# A nanobody against a protein tyrosine phosphatase

The nanobody covered a surface of the protein tyrosine phosphatase made mostly of loops, with a few helix and strand residues. On it, a phenylalanine lay among acidic side chains and several arginines.

Target sequence: MGSSKFAIYPLEVGAGQVALSPIPGRSGAYETDLSAVLHWAPDLVLTMTTQSELDRMGATNFGDDLAAVGIQWRHLPIVDFGAPDNHIKAMWGEVSRGSADVLANSGKILIHCFGGCGRSGMVALRLMVEAGEAPDLALKRLRQTRPCAVETEDQQEWAANPSV

Starting nanobody: EVQLVESGGGLVQPGGSLTLSCAASGSTISDYSLAWYRQAPGKKRELVAGIDPDGYANYMDSVKGRFTISRDNAKNSVYLQMNSLRAEDTAVYYCAAKKYLGDLGSSLYWGQGTLVTVSS

In silico complex, binder last:
Amino acid sequence: MGSSKFAIYPLEVGAGQVALSPIPGRSGAYETDLSAVLHWAPDLVLTMTTQSELDRMGATNFGDDLAAVGIQWRHLPIVDFGAPDNHIKAMWGEVSRGSADVLANSGKILIHCFGGCGRSGMVALRLMVEAGEAPDLALKRLRQTRPCAVETEDQQEWAANPSV
Amino acid sequence: EVQLVESGGGLVQPGGSLTLSCAASGSTISDYSLAWYRQAPGKKRELVAGIDPDGYANYMDSVKGRFTISRDNAKNSVYLQMNSLRAEDTAVYYCAAKKYLGDLGSSLYWGQGTLVTVSS
């Protein structure tokens, strides 16, 4: 039951939805996990894992598989335990604007890392704060949906402070 | 629940080397992600290096090529080999561990720290 099962954990953000999930392939069957993603039908997927994490789980082609069915994919590789480095921070402005557009049109964003907890929780919290939610309340609400969301102080700090 | 104890810190000259060790007890570490953090005086604790259960390592830019994180699951331990040490590497170094628990929250465990002083 628990950690071997792929699941998508959605919550409302602005006019749309954000969801957290583990890396597809973590269940041992990438195609099954991909099918669950496609069934949820996100408009945008943000992948927080490194390429080596994707390769290990059989998810090397995840971006291409999403593109084949018209789902936007943005890859923002962040090391485990990590928060955005200078490269990811430089990309964030564009990713943030694209995410806000999706949410404003009542769209759906899937955000995943390896476990669907730290790195993906951080990015979900950042989007909630950018949508106008108070950081402490946003984090409590996020953790009602995904209790493990946001694993480190650095992750919380980046997410809660959109000026940085 | 896992307990972590660091060792190997000390005083070293610039350009020198040290190996930090972190011994785990209470649980086996084979399915944990492990990391070294450091905290310099007056600064926030920052990630130095991490290593996942499969042995894939990541490093902060300033230590790449100088530091190596490794794990020995049979000895229930994680290590940080620090070479070419610089004054800015002076800090208390902490071992950290996390285990992903599916629908339950992750538990992040910390050691007590070991002091590394790099002075000319």
């Amino acid at each position: 039951m628990g950690s071997s099962k792929f699941a998508i954990y959605p919550l409302e953000v602005g006019a749309g939805q954000v969801a957290l999930s583990p890396i597809p392939g973590r269940s041992g069957a990438y195609e099954t996990d991909l099918s669950a993603v496609l069934h949820w039908a996100p408009d945008l997927v943000l992948t927080m894992t490194t390429q080596s994490e994707l390769d290990r789980m059989g998810a090397t082609n995840f971006g291409d598989d999403l593109a084949a069915v018209g789902i936007q994919w943005r890859h923002l590789p962040i090391v485990d335990f990590g928060a955005p480095d200078n490269h990811i921070k430089a990309m964030w402005g564009e990713v943030s604007r694209g995410s806000a557009d999706v949410l404003a049109n009542s769209g759906k964003i899937l955000i995943h890392c390896f476990g669907g907890c730290g790195r993906s929780g951080m990015v979900a919290l950042r989007l909630m704060v950018e949508a106008g939610e108070a950081p402490d309340l946003a984090l409590k609400r996020l953790r009602q949906t995904r209790p493990c969301a946001v694993e480190t102080e650095d992750q919380q700090e980046w997410a809660a402070n959109p000026s940085v | 629940e896992v307990q972590l104890v660091e060792s190997g810190g000390g005083l070293v000259q610039p350009g020198g080397s040290l190996t930090l060790s972190c011994a785990a007890s209470g649980s086996t570490i084979s399915d944990y992600s492990l990391a070294w953090y450091r905290q310099a005086p007056g600064k926030k604790r920052e990630l130095v290096a991490g290593i996942d259960p499969d042995g894939y390592a990541n490093y902060m830019d300033s230590v790449k090529g100088r530091f190596t994180i490794s794990r020995d699951n049979a000895k229930n331990s994680v290590y940080l080999q620090m070479n070419s040490l610089r004054a800015e590497d002076t800090a208390v170094y902490y071992c950290a561990a996390k285990k992903y628990l599916g629908d339950l929250g992750s538990s992040l465990y910390w050691g007590q720290g070991t002091l590394v002083t790099v002075s000319s």

All structures and binding effects described here were inferred by computation, and none was measured. Residues are numbered sequentially along each chain, without an antibody numbering scheme.

In the starting model, binder Ser33, Ala35, Leu47, Lys98 and Leu108 surrounded target Phe81, while CDR2 met target Arg56 and Val79. Each round mutated the parent, meaning the best nanobody up to that point.

## CDR3 near target Arg26 and Arg146

In round 1, Tyr100→Glu was predicted to improve binding. The tyrosine had hydrogen-bonded to target Arg26, Arg146 and the Gly115 backbone, and rested against those residues and Cys117. Glutamate gave up these contacts and sat near the like-charged target Asp80. Elsewhere, binder Asn58 and Gly105 gained hydrogen bonds to the backbones of target Asp80 and Pro147, respectively. An acid may suit the nearby arginines, although its direct contacts in this model did not explain the gain. Glu100 was carried forward.

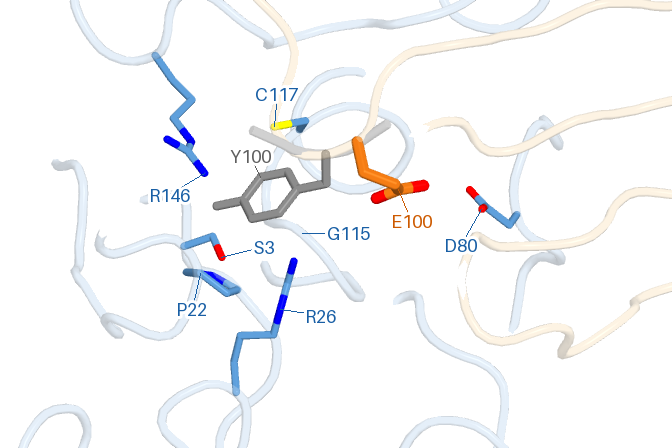
Tyr100→Glu, with the old side chain in gray, the new one in orange, and target residues including Arg26, Asp80 and Arg146 in blue. Throughout, dashed lines are the polar contacts of just the one model drawn; only those that persist from model to model count as bonds in the text.

## The CDRs around target Arg56 and the Phe81 loop

Round 2 tried Gly50→Leu in CDR2, which ranked worse than the parent. Glycine had only grazed target Phe81, whereas leucine pressed against target Val79 and Asp80. The nanobody shifted, gaining polar contacts elsewhere but losing both hydrogen bonds acquired in round 1. The added bulk probably left too little room for the earlier fit.

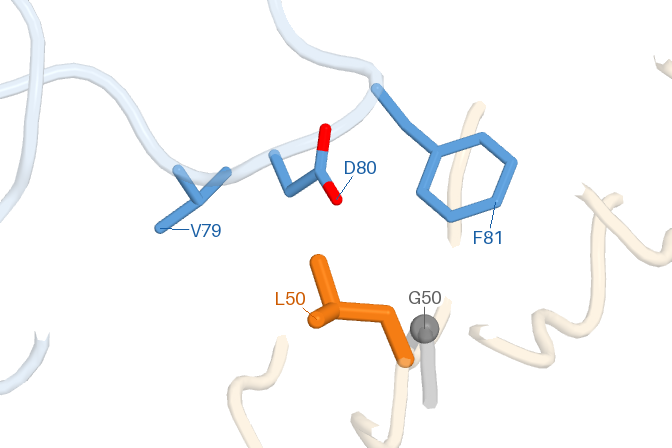
Gly50→Leu with target Val79, Asp80 and Phe81.

Tyr56→Leu, in round 3, was predicted to impair binding severely. This CDR2 tyrosine had lain against target Arg56, and leucine met target Ser52 instead. Other contacts rearranged, and the round 1 hydrogen bonds again disappeared. An aromatic face can interact favorably with arginine's flat, charged end, which may be why an aliphatic side chain was a poor substitute.

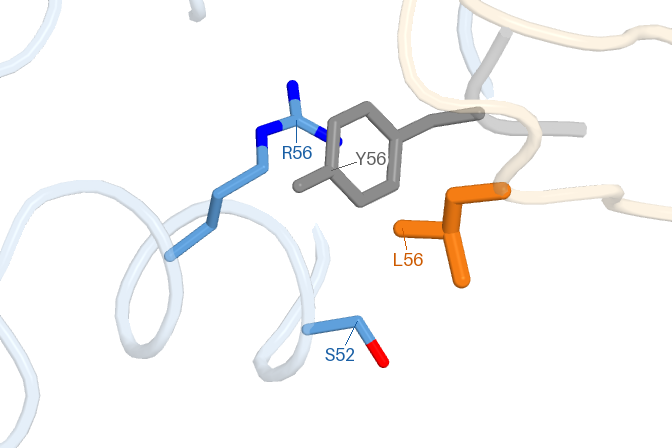
Tyr56→Leu with target Ser52 and Arg56.

In round 4, the CDR3 mutation Lys98→Arg underperformed in silico. Both side chains formed salt bridges with target Asp80 and Glu151, and both leaned on target Phe81 and Glu151. The contacts therefore did not explain the difference, but conserving the charge was not enough to match lysine.

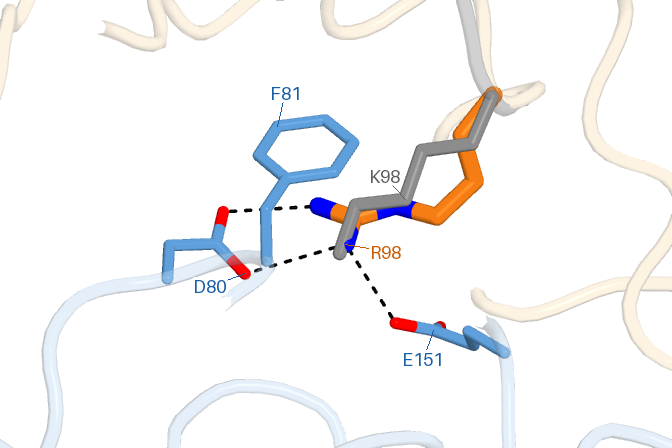
Lys98→Arg with target Asp80, Phe81 and Glu151.

Asn58→Asp ranked about level with the parent in round 5 and was not kept. Either residue at this CDR2 position touched target Val79. Aspartate, which lacks asparagine's donor group, lost the hydrogen bond to the target Asp80 backbone and brought a negative charge near target Glu53. The backbone bond from binder Gly105 also went, suggesting that neither bond was decisive.

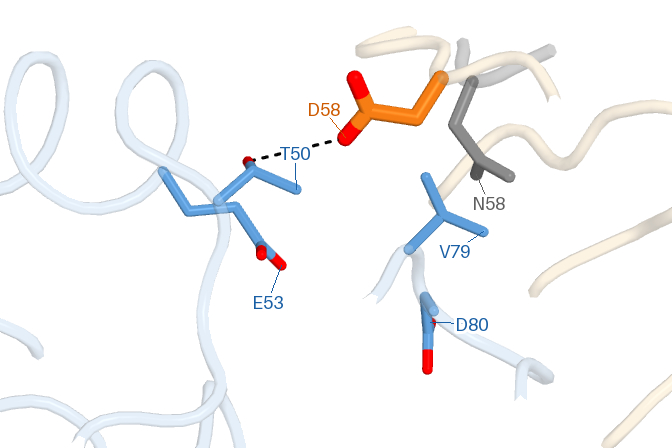
Asn58→Asp with target Thr50, Glu53, Val79 and Asp80.

Round 6 introduced Lys98→Asn, which was predicted to destabilize the complex greatly. The nanobody could not be placed reliably, so no new contacts could be assigned. Short, neutral asparagine presumably could not replace a lysine that had paired with two target acids while lying along target Phe81.

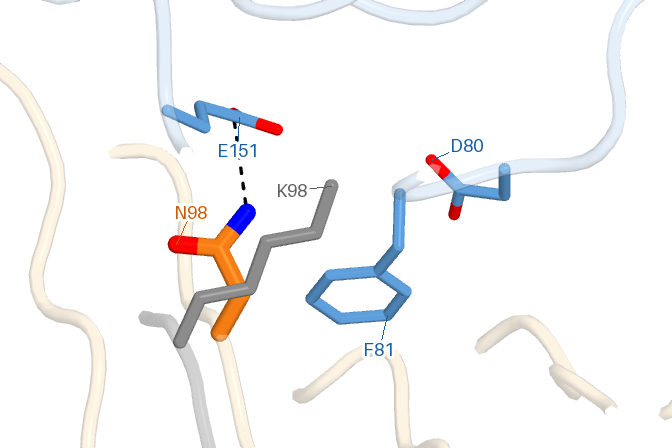
Lys98→Asn with target Asp80, Phe81 and Glu151.

Leu108→Tyr, in CDR3, ranked far worse in round 7. Leucine had sat against target Phe81 and Thr152, while the tyrosine variant yielded no trustworthy binding geometry. Its ring or its hydroxyl might have been hard to accommodate, and this round alone could not distinguish the two.

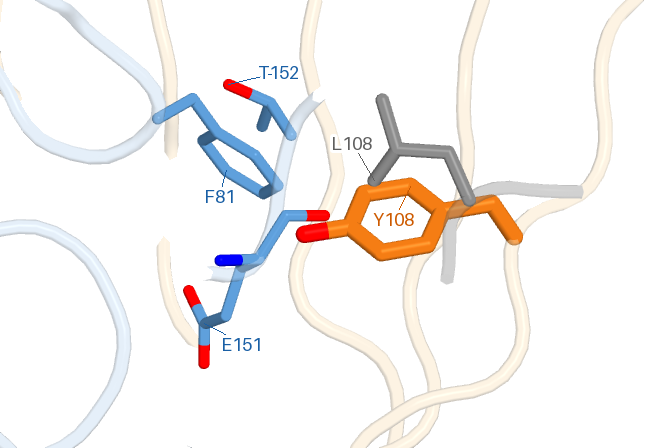
Leu108→Tyr with target Phe81, Glu151 and Thr152.

In round 8, Ser33→Ile underperformed the parent in silico by a wide margin. The small CDR1 serine had formed part of the wall around target Phe81. With isoleucine, the modelled arrangement was too uncertain to interpret. A branched, nonpolar side chain may have crowded this position.

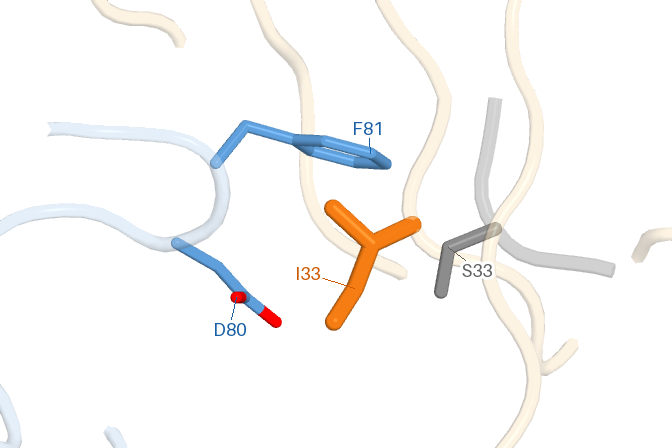
Ser33→Ile with target Asp80 and Phe81.

Ser33→Pro, in round 9, was predicted to impair binding sharply. Proline still touched target Phe81, but the nanobody moved and lost the round 1 hydrogen bonds. New salt bridges, from binder Asp54 to target Arg56 and from binder Glu100 to target Arg26, did not compensate. Together, the two replacements suggested a need for a small, polar residue that leaves the backbone unconstrained.

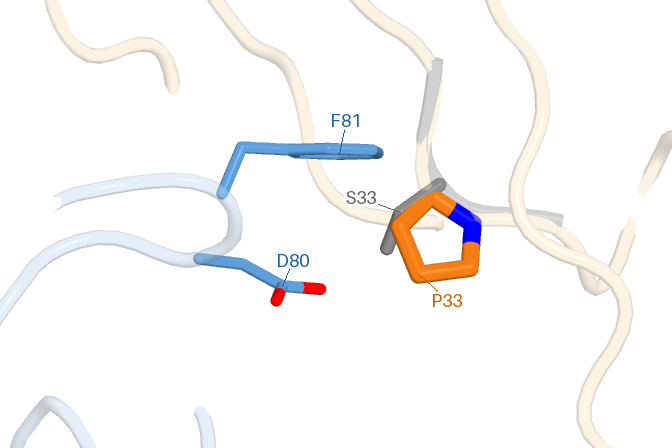
Ser33→Pro with target Asp80 and Phe81, the old binder superimposed on the new pose.

Round 10 tested Tyr56→Glu, and it ranked far worse. Despite its complementary charge, glutamate did not take over the tyrosine's contact with target Arg56 and only brushed target Ser52. The nanobody settled differently, trading the round 1 hydrogen bonds for other contacts. With both leucine and glutamate faring poorly, the aromatic ring seemed to be the useful feature.

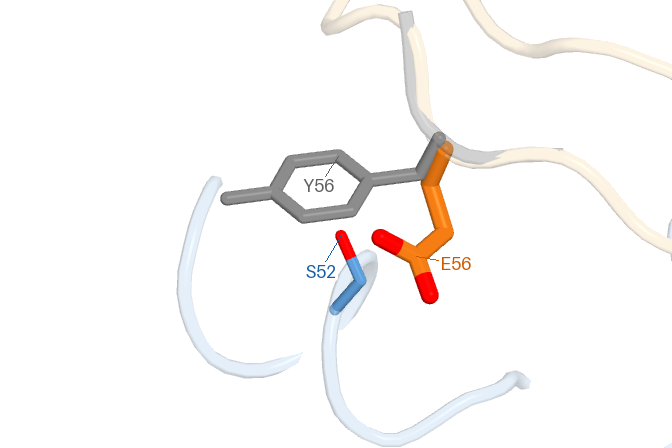
Tyr56→Glu with target Ser52, the old binder superimposed on the new pose.

## CDR3 along target Arg143 to Thr152

In round 11, Ser106→Arg outperformed the parent in silico. Serine had made only glancing contact with target Arg143, Pro147, Cys148, Val150 and Glu151. Arginine lay against target Arg143 and Cys148, even though this brought two positive charges together. Its longer side chain plausibly added enough contact surface to outweigh the repulsion. Arg106 joined Glu100 in the parent.

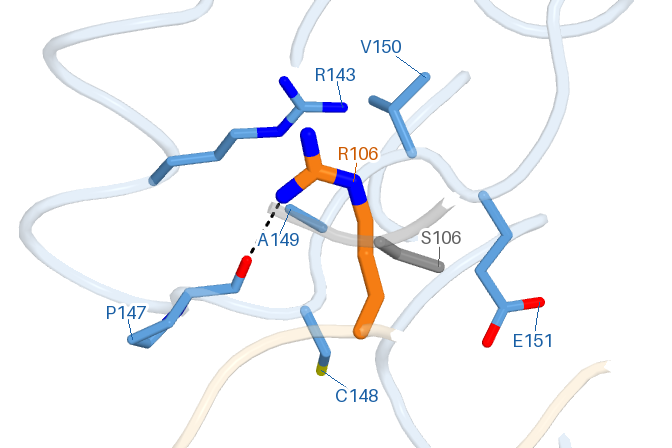
Ser106→Arg with target Arg143 and the stretch from Pro147 to Glu151.

Leu108→Phe was predicted to stabilize the complex in round 12. In this parent, leucine had rested on target Thr152, whereas phenylalanine met target Phe81. Contact between the two aromatic rings was a likely source of the gain. The contrast with tyrosine pointed to the hydroxyl as the earlier problem, although the parents differed. Phe108 was retained.

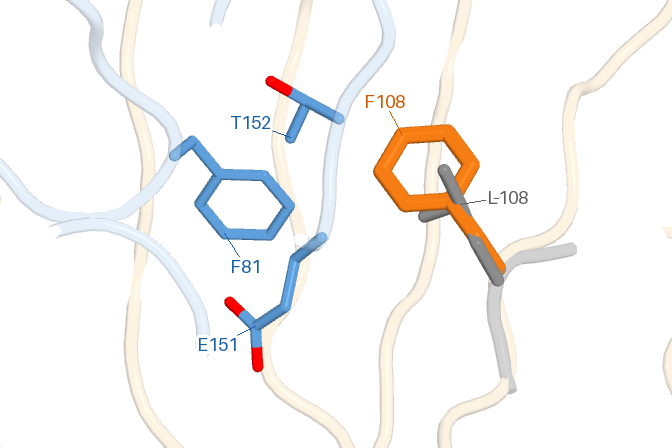
Leu108→Phe with target Phe81, Glu151 and Thr152.

## CDR2 at target Arg56

Round 13 made Asp52→Asn, which ranked worse. Aspartate had formed a salt bridge with target Arg56, and asparagine scarcely reached that residue. Because the two side chains are nearly the same size, the lost charge was the most likely cause.

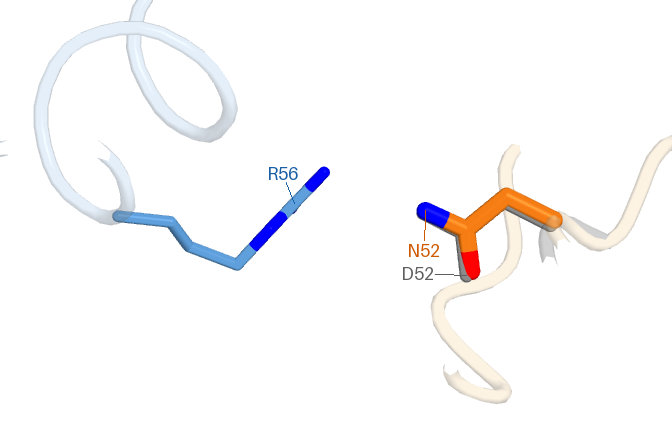
Asp52→Asn with target Arg56.

## CDR3 near target Pro147 and Phe81

In round 14, Gly105→Lys was predicted to destabilize the complex substantially. Glycine had skimmed target Pro147 and Cys148, and lysine found no consistent partner. As the nanobody shifted, binder Asp103 lost its salt bridge to target Arg146, and binder Arg106 left target Arg143. Glycine may have permitted a loop shape or a close approach that positioned these neighbors.

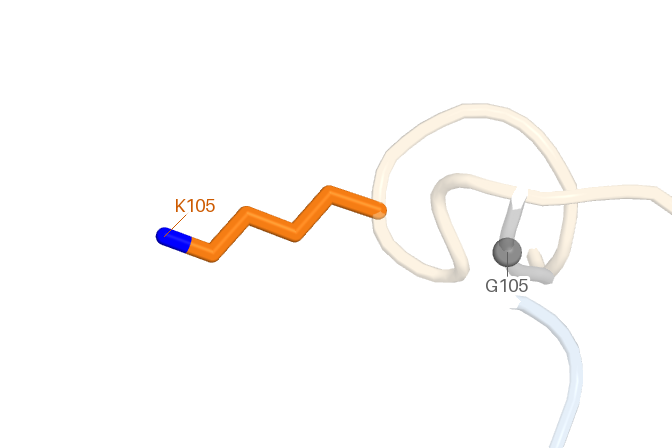
Gly105→Lys, the old binder superimposed on the new pose, with no target residue near enough to draw.

Phe108→His ranked far worse in round 15. Histidine gave up the contact with target Phe81, instead touching target Thr152 and hydrogen-bonding to the target Glu151 backbone. That bond apparently could not make up for the lost nonpolar contact. This fitted the other results at the position, where leucine and phenylalanine were accommodated and both polar rings fared badly.

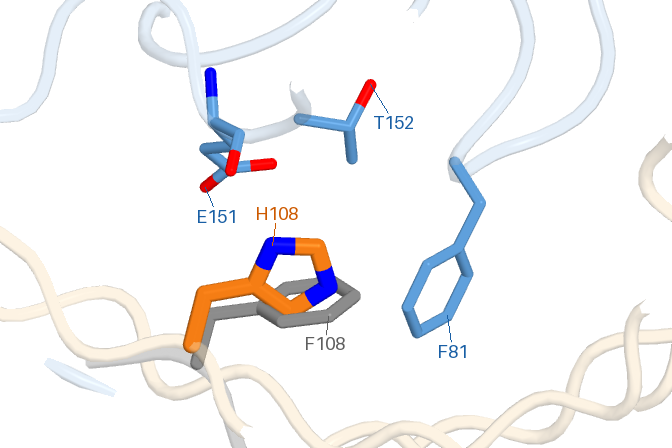
Phe108→His with target Phe81, Glu151 and Thr152.

## The whole interface

The best design was Tyr100→Glu + Ser106→Arg + Leu108→Phe. It ranked far better than the starting nanobody, and its interface was predicted with confidence.

Final nanobody: EVQLVESGGGLVQPGGSLTLSCAASGSTISDYSLAWYRQAPGKKRELVAGIDPDGYANYMDSVKGRFTISRDNAKNSVYLQMNSLRAEDTAVYYCAAKKELGDLGRSFYWGQGTLVTVSS

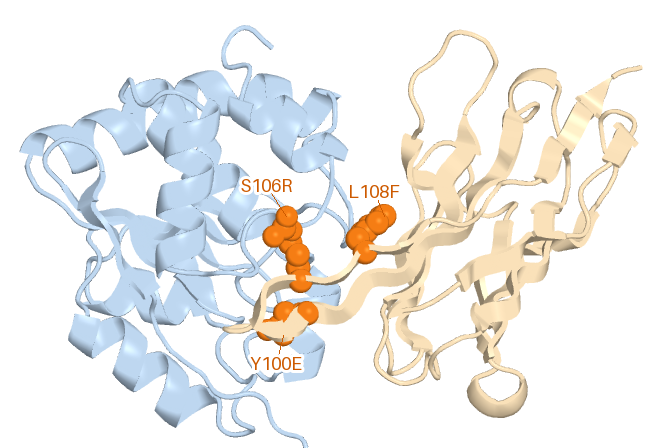
The final complex, with the target in pale blue, the binder in pale orange and the side chains that differ from the start as orange spheres.

The predictions favored a snug enclosure for target Phe81, built from binder Ser33, Ala35, Tyr37, Leu47, Lys98 and Phe108. They preferred a nonpolar ring at binder position 108 and small residues at 33 and nearby 50. At 98 they preferred lysine, which bridged target Asp80 and Glu151.

Around that center, they favored acids facing basic target residues. In the final model, binder Glu100 paired with target Arg26 and Arg146, binder Asp103 with target Lys5 and Arg146, and binder Asp52 with target Arg56. Charge alone was an incomplete guide, since binder position 56 did best with an aromatic ring against target Arg56, and position 106 with an arginine against target Arg143.

On the binder, the predictions argued against adding bulk at 33, 50 or 105, placing proline at 33, neutralizing Asp52, removing the ring at 56, replacing Lys98, or putting a polar ring at 108.